# Mutating a minibinder against a DUF493 protein

The target is a DUF493 domain-containing protein from Desulfobulbales.

Target sequence: MNLQDHRPHIVYPCIWSYKVIGEEADLLRQAILQACAPHPVKITVGRSSRGGRYHSLEATIEIGDEQTRLTIFERLKNHPAVKILL

Starting binder: DNMTLLQKIAYRLLSKALAFKASGPSKETMIKVNKMIDSTIDNLEEGNFDLPPEDEAFGAELLEDKVAEVDALAAAQ

Predicted complex (target, then binder):
């Protein structure tokens, strides 16, 4: 499947969300703040795994263009506290 | 078939979201579906889905939550 053929047109500015998963909730929160700076971000606590090993946080932010959306994605993806970015 | 579990679920999510989009939902729902499609493509192209089995299992649960969201949107239509 050619993924680019399926990309929709996104109208900016818009509200975007990122879900980050990792073992240390405090470090996940810091990862979100660092990735989104200097833009304000809303952080909400998501599900934890059954044994409590993994935590999820959701970052909700208004973004003005595609470049900012992808920059934040890459910063979160590369942060050592983030095991999974969805 | 060389895809990881997370890739398989993400492709299934994408296929379901595209099918639902083709059904012509309301404008408000279309905005939500388009964000989900574009986010899933970001994850498939740039995400790290080569994960240890224990990380993979929780990631799969969270992706299945997104699949369930699409299914719920379609059922409500």
């Amino acid at each position: 499947m050619n993924l680019q053929d399926h990309r929709p047109h996104i109208v900016y500015p818009c509200i975007w969300s990122y879900k980050v998963i990792g073992e240390e909730a405090d470090l996940l929160r810091q990862a979100i703040l660092q990735a989104c700076a200097p833009h304000p971000v809303k952080i909400t606590v998501g599900r934890s795994s059954r044994g409590g090993r993994y935590h999820s946080l959701e970052a909700t932010i208004e973004i003005g263009d595609e470049q900012t959306r992808l920059t934040i994605f890459e910063r979160l993806k590369n942060h050592p506290a983030v095991k999974i970015l969805l | 078939d060389n895809m990881t579990l997370l890739q398989k679920i993400a492709y299934r999510l994408l296929s379901k979201a595209l099918a639902f989009k083709a059904s012509g939902p309301s404008k408000e729902t279309m905005i939500k579906v388009n964000k989900m499609i574009d986010s899933t493509i970001d994850n498939l192209e740039e995400g790290n889905f080569d994960l240890p089995p224990e990380d993979e299992a929780f990631g799969a649960e969270l992706l299945e939550d997104k699949v369930a969201e699409v299914d719920a949107l379609a059922a409500a239509q």

All structures and binding effects described here are computed; none has been measured.

## Helices 2 and 3 against the target

The first mutant combines Leu44Ile, Glu45Asp, Glu46Tyr and Asp65Asn. Binder Leu44 and Glu45 rest on target Leu3, with Glu45 also bonding to Gln4 and Arg7. Binder Glu46 engages target Phe73 and Lys77, and Asp65 pairs with target Arg47. It would seem that these mutations leave predicted affinity lower. Asp45 loses Leu3, and the salt bridges to Lys77 and Arg47 disappear; any of these losses could contribute.

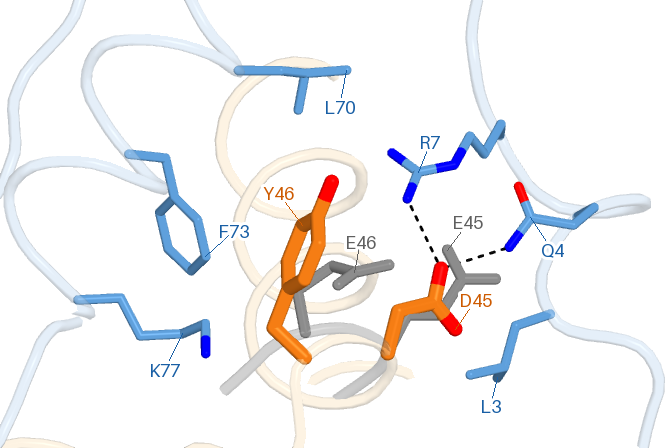
Glu45Asp and Glu46Tyr, with old side chains gray and new ones orange, beside target Gln4, Arg7, Phe73 and Lys77 in blue. The close-ups each come from a single predicted structure, whose polar contacts are dashed; only those that persist from model to model count as bonds in the text.

Phe58His and Gly59Leu alter helix 3, where Phe58 lies against target Ile21, Ser48, Ser49 and Tyr54, and Gly59 grazes Ile84 and Leu86. The mutations compromise predicted affinity. His58 exchanges Ile21 and Ser48 for Arg50, while Leu59 reaches Ile84 as binder Leu51 loses it, so packing may simply be redistributed.

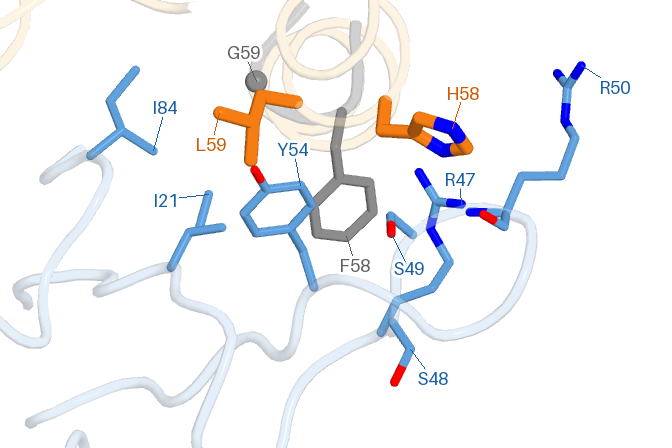
Phe58His and Gly59Leu near target Ile21, Ser49, Tyr54 and Ile84.

The binder is next changed by Lys35Val, Glu45Asp, Leu62Met and Lys66Tyr. Lys35 bonds to the target's Ile15 backbone and touches Trp16, Glu45 meets Leu3, Gln4 and Arg7, Leu62 covers Ile21 and Leu86, and Lys66 skims Leu86. What follows for predicted binding is severe impairment. Tyr66 settles on target Lys19 and Leu86, but the Ile15 bond goes, Asp45 loses Leu3 and Met62 loses Leu86. The losses probably add up.

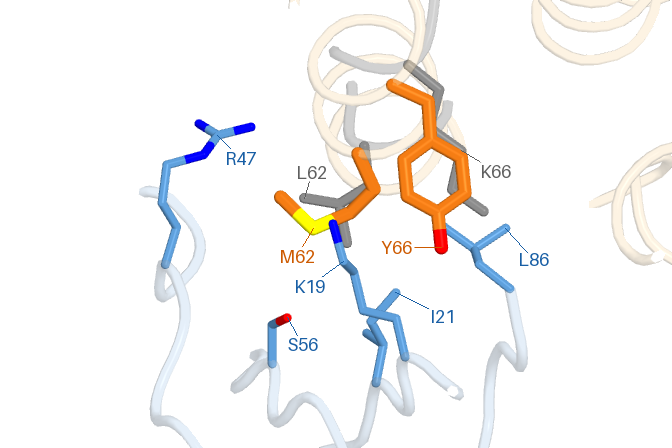
Leu62Met and Lys66Tyr near target Lys19, Ile21 and Leu86.

Leu18Ile and Asn34Ala replace residues touching target His6 and Pro8, respectively. Relative to the parent sequence, still the starting design, they seem to disfavor complex formation in the model. Both contacts persist, leaving the decline unexplained.

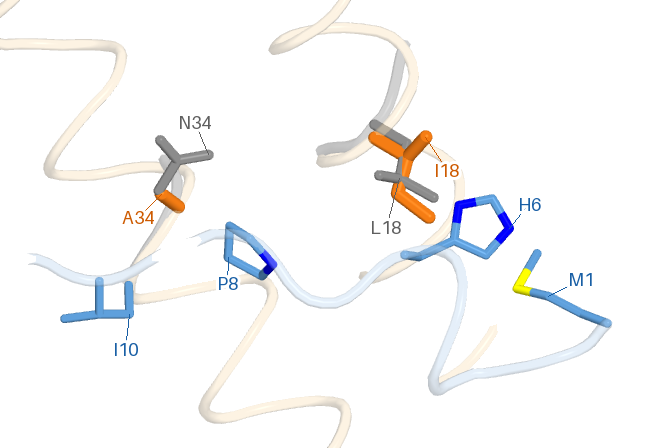
Asn34Ala and Leu18Ile beside target His6 and Pro8.

## The target loop around Arg53

Asn43Leu and Phe58Glu replace an amide lying on target Leu86 and the ring lying on target Ile21, Ser48, Ser49 and Tyr54. The substitutions enhance predicted affinity, and this mutant becomes the parent sequence. Leu43 keeps the Leu86 contact, while Glu58 hydrogen-bonds to Ser49 and the backbone of target Arg53, and pairs with that arginine's charge. A carboxylate plausibly suits this polar, basic loop, as leucine suits Leu86, but their contributions cannot be separated.

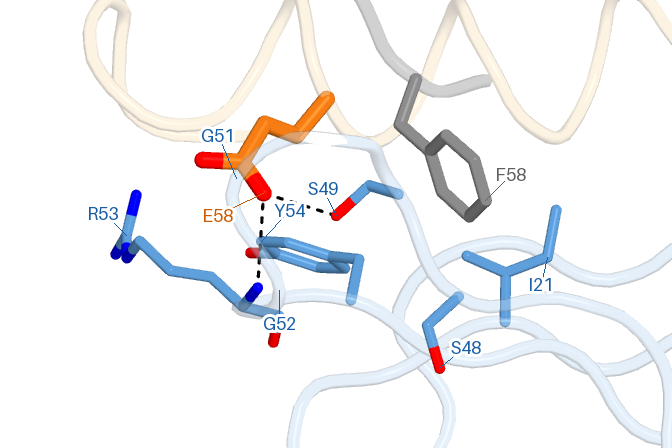
Phe58Glu beside target Ser49, Gly51, Arg53 and Tyr54.

Asp55Tyr removes an acid that pairs with target Arg53 and hydrogen-bonds to Tyr54, but sits near the like charge of target Glu23. It would seem that the mutation leaves computed affinity lower. Tyr55 bonds to Glu23 and lies against Tyr54, Lys83 and Ile84. That broader footprint apparently cannot repay the lost bonds to the loop.

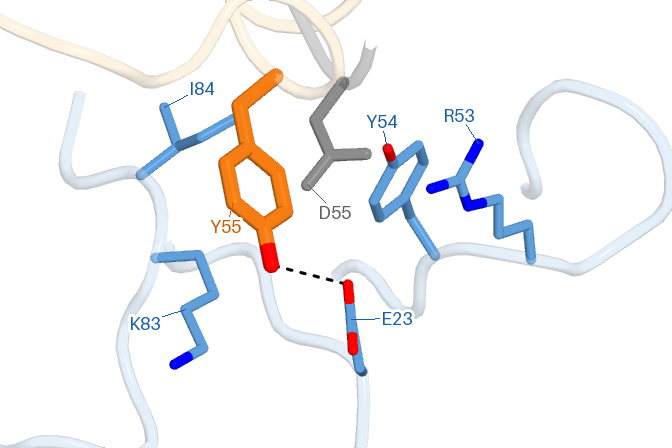
Asp55Tyr among target Glu23, Arg53, Tyr54, Lys83 and Ile84.

## The target's N-terminal segment and C-terminal strand

Asp38Ile removes a helix 2 acid that forms salt bridges with target Arg7 and Arg69 and touches Pro8 and Ile10. The mutation boosts predicted affinity and is carried forward. Ile38 gives up the bridges, keeps Pro8 and Ile10, and adds target Trp16. Covering this nonpolar patch is probably worth more than the ion pairs, which must pay for stripping water from a carboxylate.

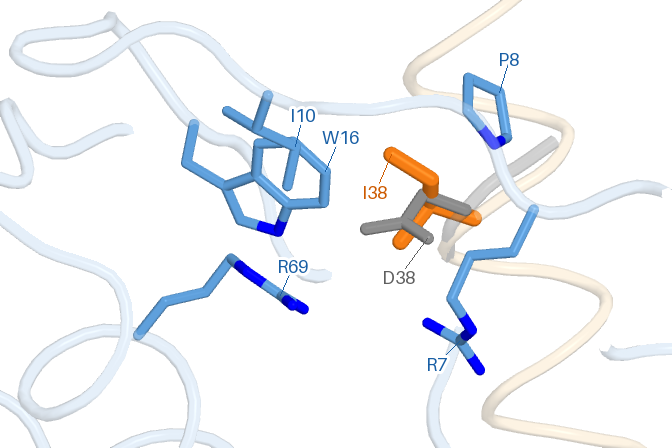
Asp38Ile among target Arg7, Pro8, Ile10, Trp16 and Arg69.

Leu51Phe enlarges a binder loop residue resting on target Lys83 and Ile84. Relative to the parent sequence, it seems to disfavor the modelled complex. The ring touches the same residues, so the contacts offer no explanation.

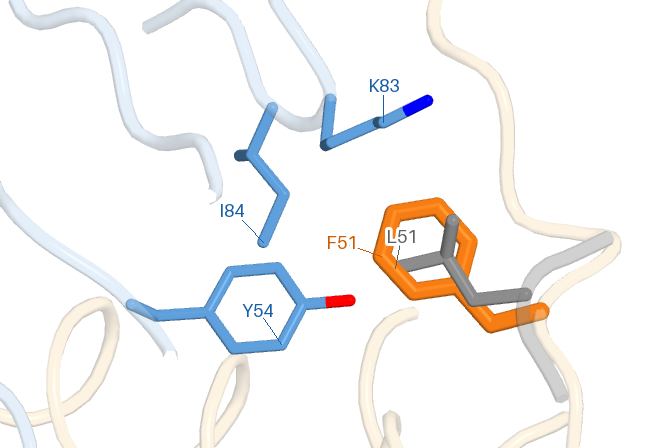
Leu51Phe beside target Tyr54, Lys83 and Ile84.

Leu13Val, Ile41Leu, Asn48Asp and Glu54Asp come together. Ile41 nestles against target Leu3, His6 and Arg7, whereas the other three only brush target Leu86, Lys83 and Arg53, respectively. The substitutions reduce predicted affinity. Leu41 loses His6, Val13 and Asp54 make no lasting contact, and binder Glu46 loses its salt bridge to target Lys77. Side-chain shape at 41 may matter, though it is not tested alone.

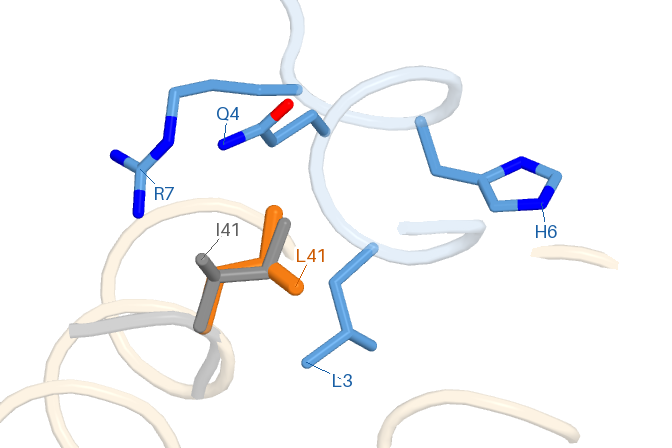
Ile41Leu beside target Leu3, His6 and Arg7.

Another mutant carries Leu14Thr, Glu46Met, Leu51Arg and Glu54Leu. On the target, Leu14 touches Met1, Glu46 meets Phe73 and Lys77, Leu51 covers Lys83 and Ile84, and Glu54 grazes Arg53. It would seem that the set leaves predicted affinity far lower. Thr14, Met46 and Leu54 find target Leu3, Leu70 and Tyr54, but Arg51 holds no stable contact, and the salt bridges from binder positions 42 and 46 to Arg7 and Lys77 vanish. Putting a positive charge near Lys83 is one plausible culprit.

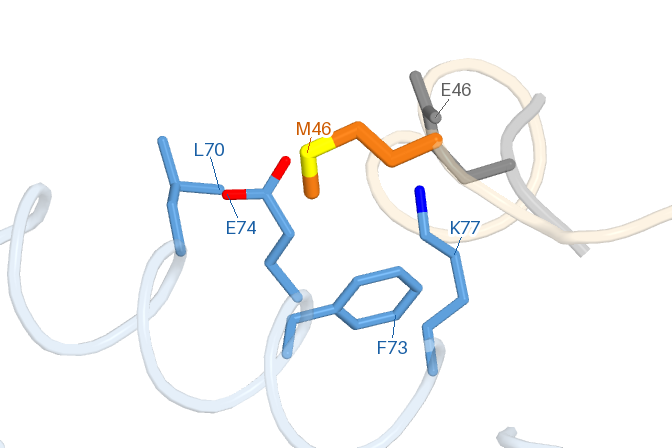
Glu46Met beside target Leu70, Phe73, Glu74 and Lys77.

Ser39Gln and Glu45Ala replace a serine on target Leu86 and the acid engaging target Leu3, Gln4 and Arg7. The mutations leave predicted affinity about where it was and are not kept. Gln39 adds packing on target Trp16 and hydrogen bonds to Ser17, while Ala45 scarcely reaches Leu3. A gain may cancel a loss, or neither may matter much.

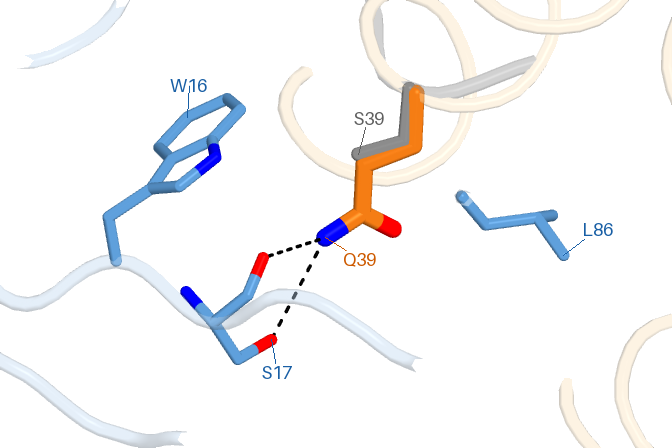
Ser39Gln beside target Trp16, Ser17 and Leu86.

The binder is changed by Ile38Ala, over target Pro8, Ile10 and Trp16, and by Lys66Trp, over target Lys19 and Leu86. What follows for predicted binding is impairment. Trp66 spreads onto target Ile21 and Ile84, but Ala38 falls short of Trp16. This fits a need for nonpolar bulk at 38, although the new tryptophan could share the blame.

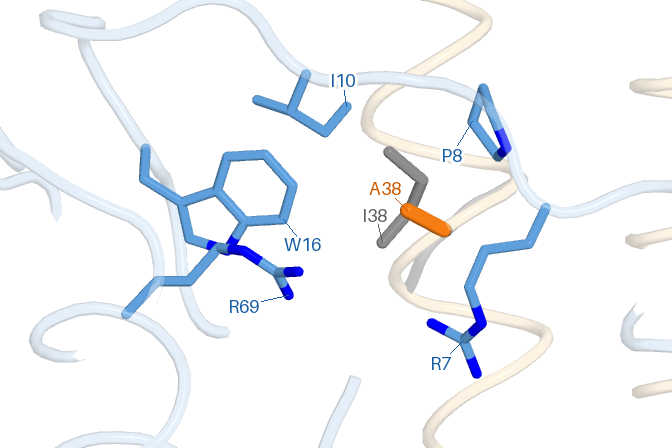
Ile38Ala near target Pro8, Ile10 and Trp16.

## The target's arginines and the sheet around Ile21

Arg12Lys, Asp42Glu, Leu51Phe and Gly59Leu arrive together. Arg12 has no settled partner, Asp42 bridges target Arg7 and Arg69 and touches Phe73, Leu51 covers Lys83 and Ile84, and Gly59 hardly reaches Ile21, Tyr54 and Ile84. Relative to the parent sequence, the set seems to favor complex formation in the model, and all four are carried forward. Leu59 now packs against Ile21 and Tyr54, while contacts at the other three positions are unchanged. Filling that space is an attractive explanation, but Leu59 and Phe51 each appeared in a poorer mutant earlier, so context probably matters.

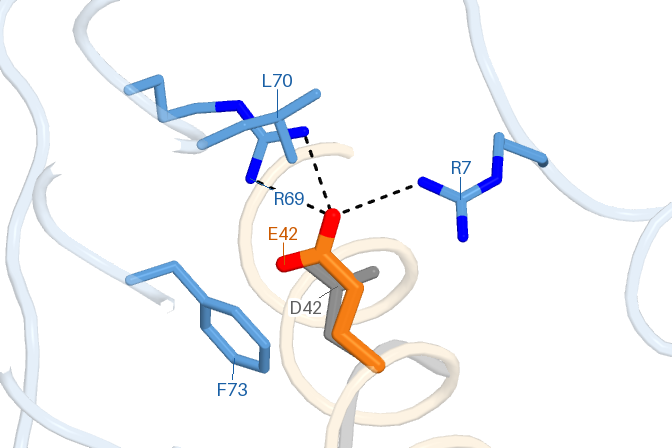
Asp42Glu beside target Arg7, Arg69 and Phe73.

Next come Leu14Val, Ile37Ser, Asp55Trp and Leu62Thr. On the target, Leu14 touches Met1, Ile37 touches Pro8, Asp55 engages Arg53 and Tyr54, and Leu62 now sits among Ile21, Arg47, Ser49, Tyr54 and His55. The substitutions sharply reduce predicted affinity. Thr62 touches only target Lys19, and Trp55, like tyrosine before it, trades the Arg53 salt bridge for wider packing. Losing both holds probably unseats helix 3.

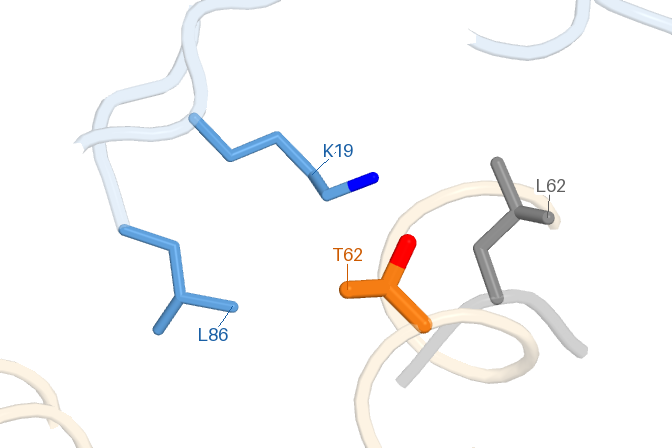
Leu62Thr near target Lys19 and Leu86, with the old binder superimposed on the new pose.

Glu42Asp shortens the acid that contacts target Arg7, Arg69 and Phe73. The mutation essentially spares predicted affinity, and the parent sequence keeps Glu42. Aspartate makes the same contacts, suggesting that length matters little here and that the earlier four-mutation gain arose elsewhere.

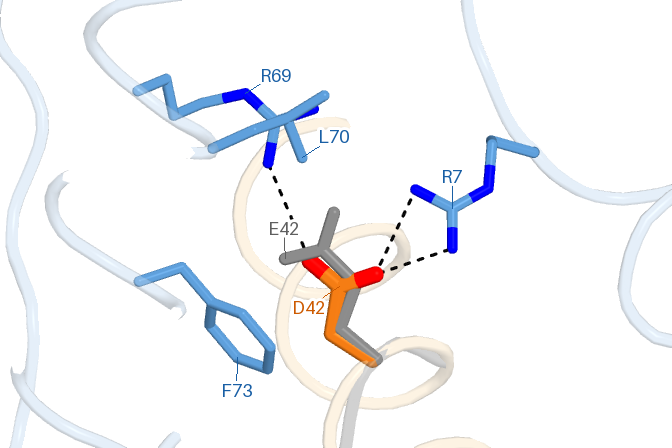
Glu42Asp beside target Arg7, Arg69 and Phe73.

The binder is changed by Glu54Gly, removing a side chain that leans on target Arg53. The prediction is no net effect on binding, and Glu54 stays. Glycine makes no persistent contact, so this packing appears dispensable.

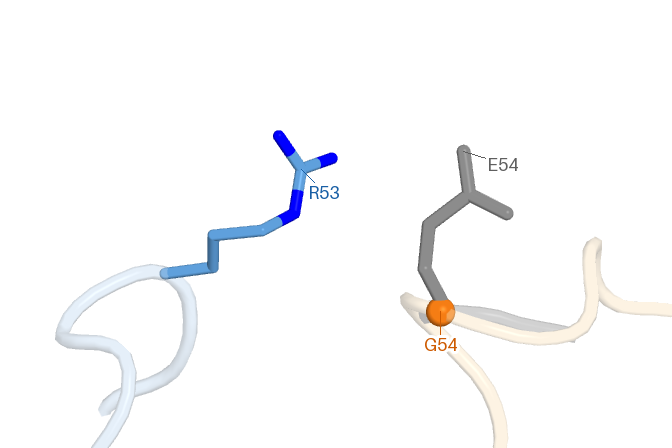
Glu54Gly beside target Arg53.

Tyr11Ile and Leu62Asp replace a tyrosine grazing target Leu3 and the leucine seated among target Ile21, Arg47, Ser49, Tyr54 and His55. Relative to the parent sequence, they seem to strongly disfavor the modelled complex. Asp62 retains only Ile21 and adds a backbone hydrogen bond with target Lys19, while binder Glu61 loses its salt bridge to Arg47. Ile11 makes no lasting contact, but had little to lose, so a charge in the leucine's seat is the likelier cause.

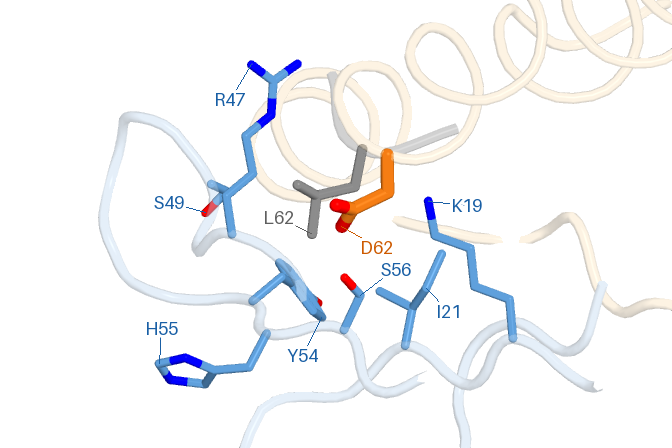
Leu62Asp among target Lys19, Ile21, Arg47 and Tyr54.

## The whole interface

The best design carries Arg12Lys, Asp38Ile, Asp42Glu, Asn43Leu, Leu51Phe, Phe58Glu and Gly59Leu. It is predicted to bind far better than the start, with a confidently modelled interface.

Final sequence: DNMTLLQKIAYKLLSKALAFKASGPSKETMIKVNKMIISTIELLEEGNFDFPPEDEAELAELLEDKVAEVDALAAAQ

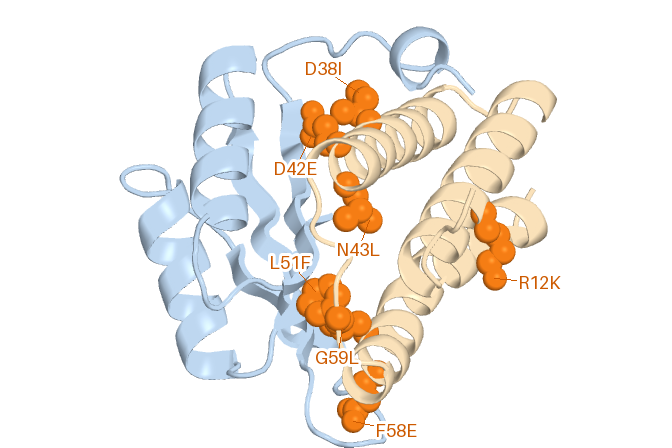
The final complex, with the target pale blue, the binder pale orange and side chains that differ from the start as orange spheres.

On binder helix 2, the predictions favor a sizeable nonpolar residue at 38, covering target Pro8, Ile10 and Trp16 even at the cost of salt bridges. Either acid serves at 42, facing target Arg7 and Arg69. Binder Ile41 and Leu43 also seem worth keeping, though the evidence comes only from combined mutations.

On helix 3, they favor acids at 55 and 58 facing the target's Arg53 loop, and leucines at 62 and probably 59 against target Ile21 and Tyr54. Of these, only position 55 is tested alone. Binder loop position 51 seems best kept nonpolar against target Lys83 and Ile84, whereas 54 can lose its side chain.

The predictions argue against aromatics at 55 and, less cleanly, against replacing Leu62, shrinking Ile38, or placing arginine at 51 or aromatics at 66. Extra contacts alone promise little: this target appears to reward aliphatic side chains on its nonpolar patches and acids along its basic loop.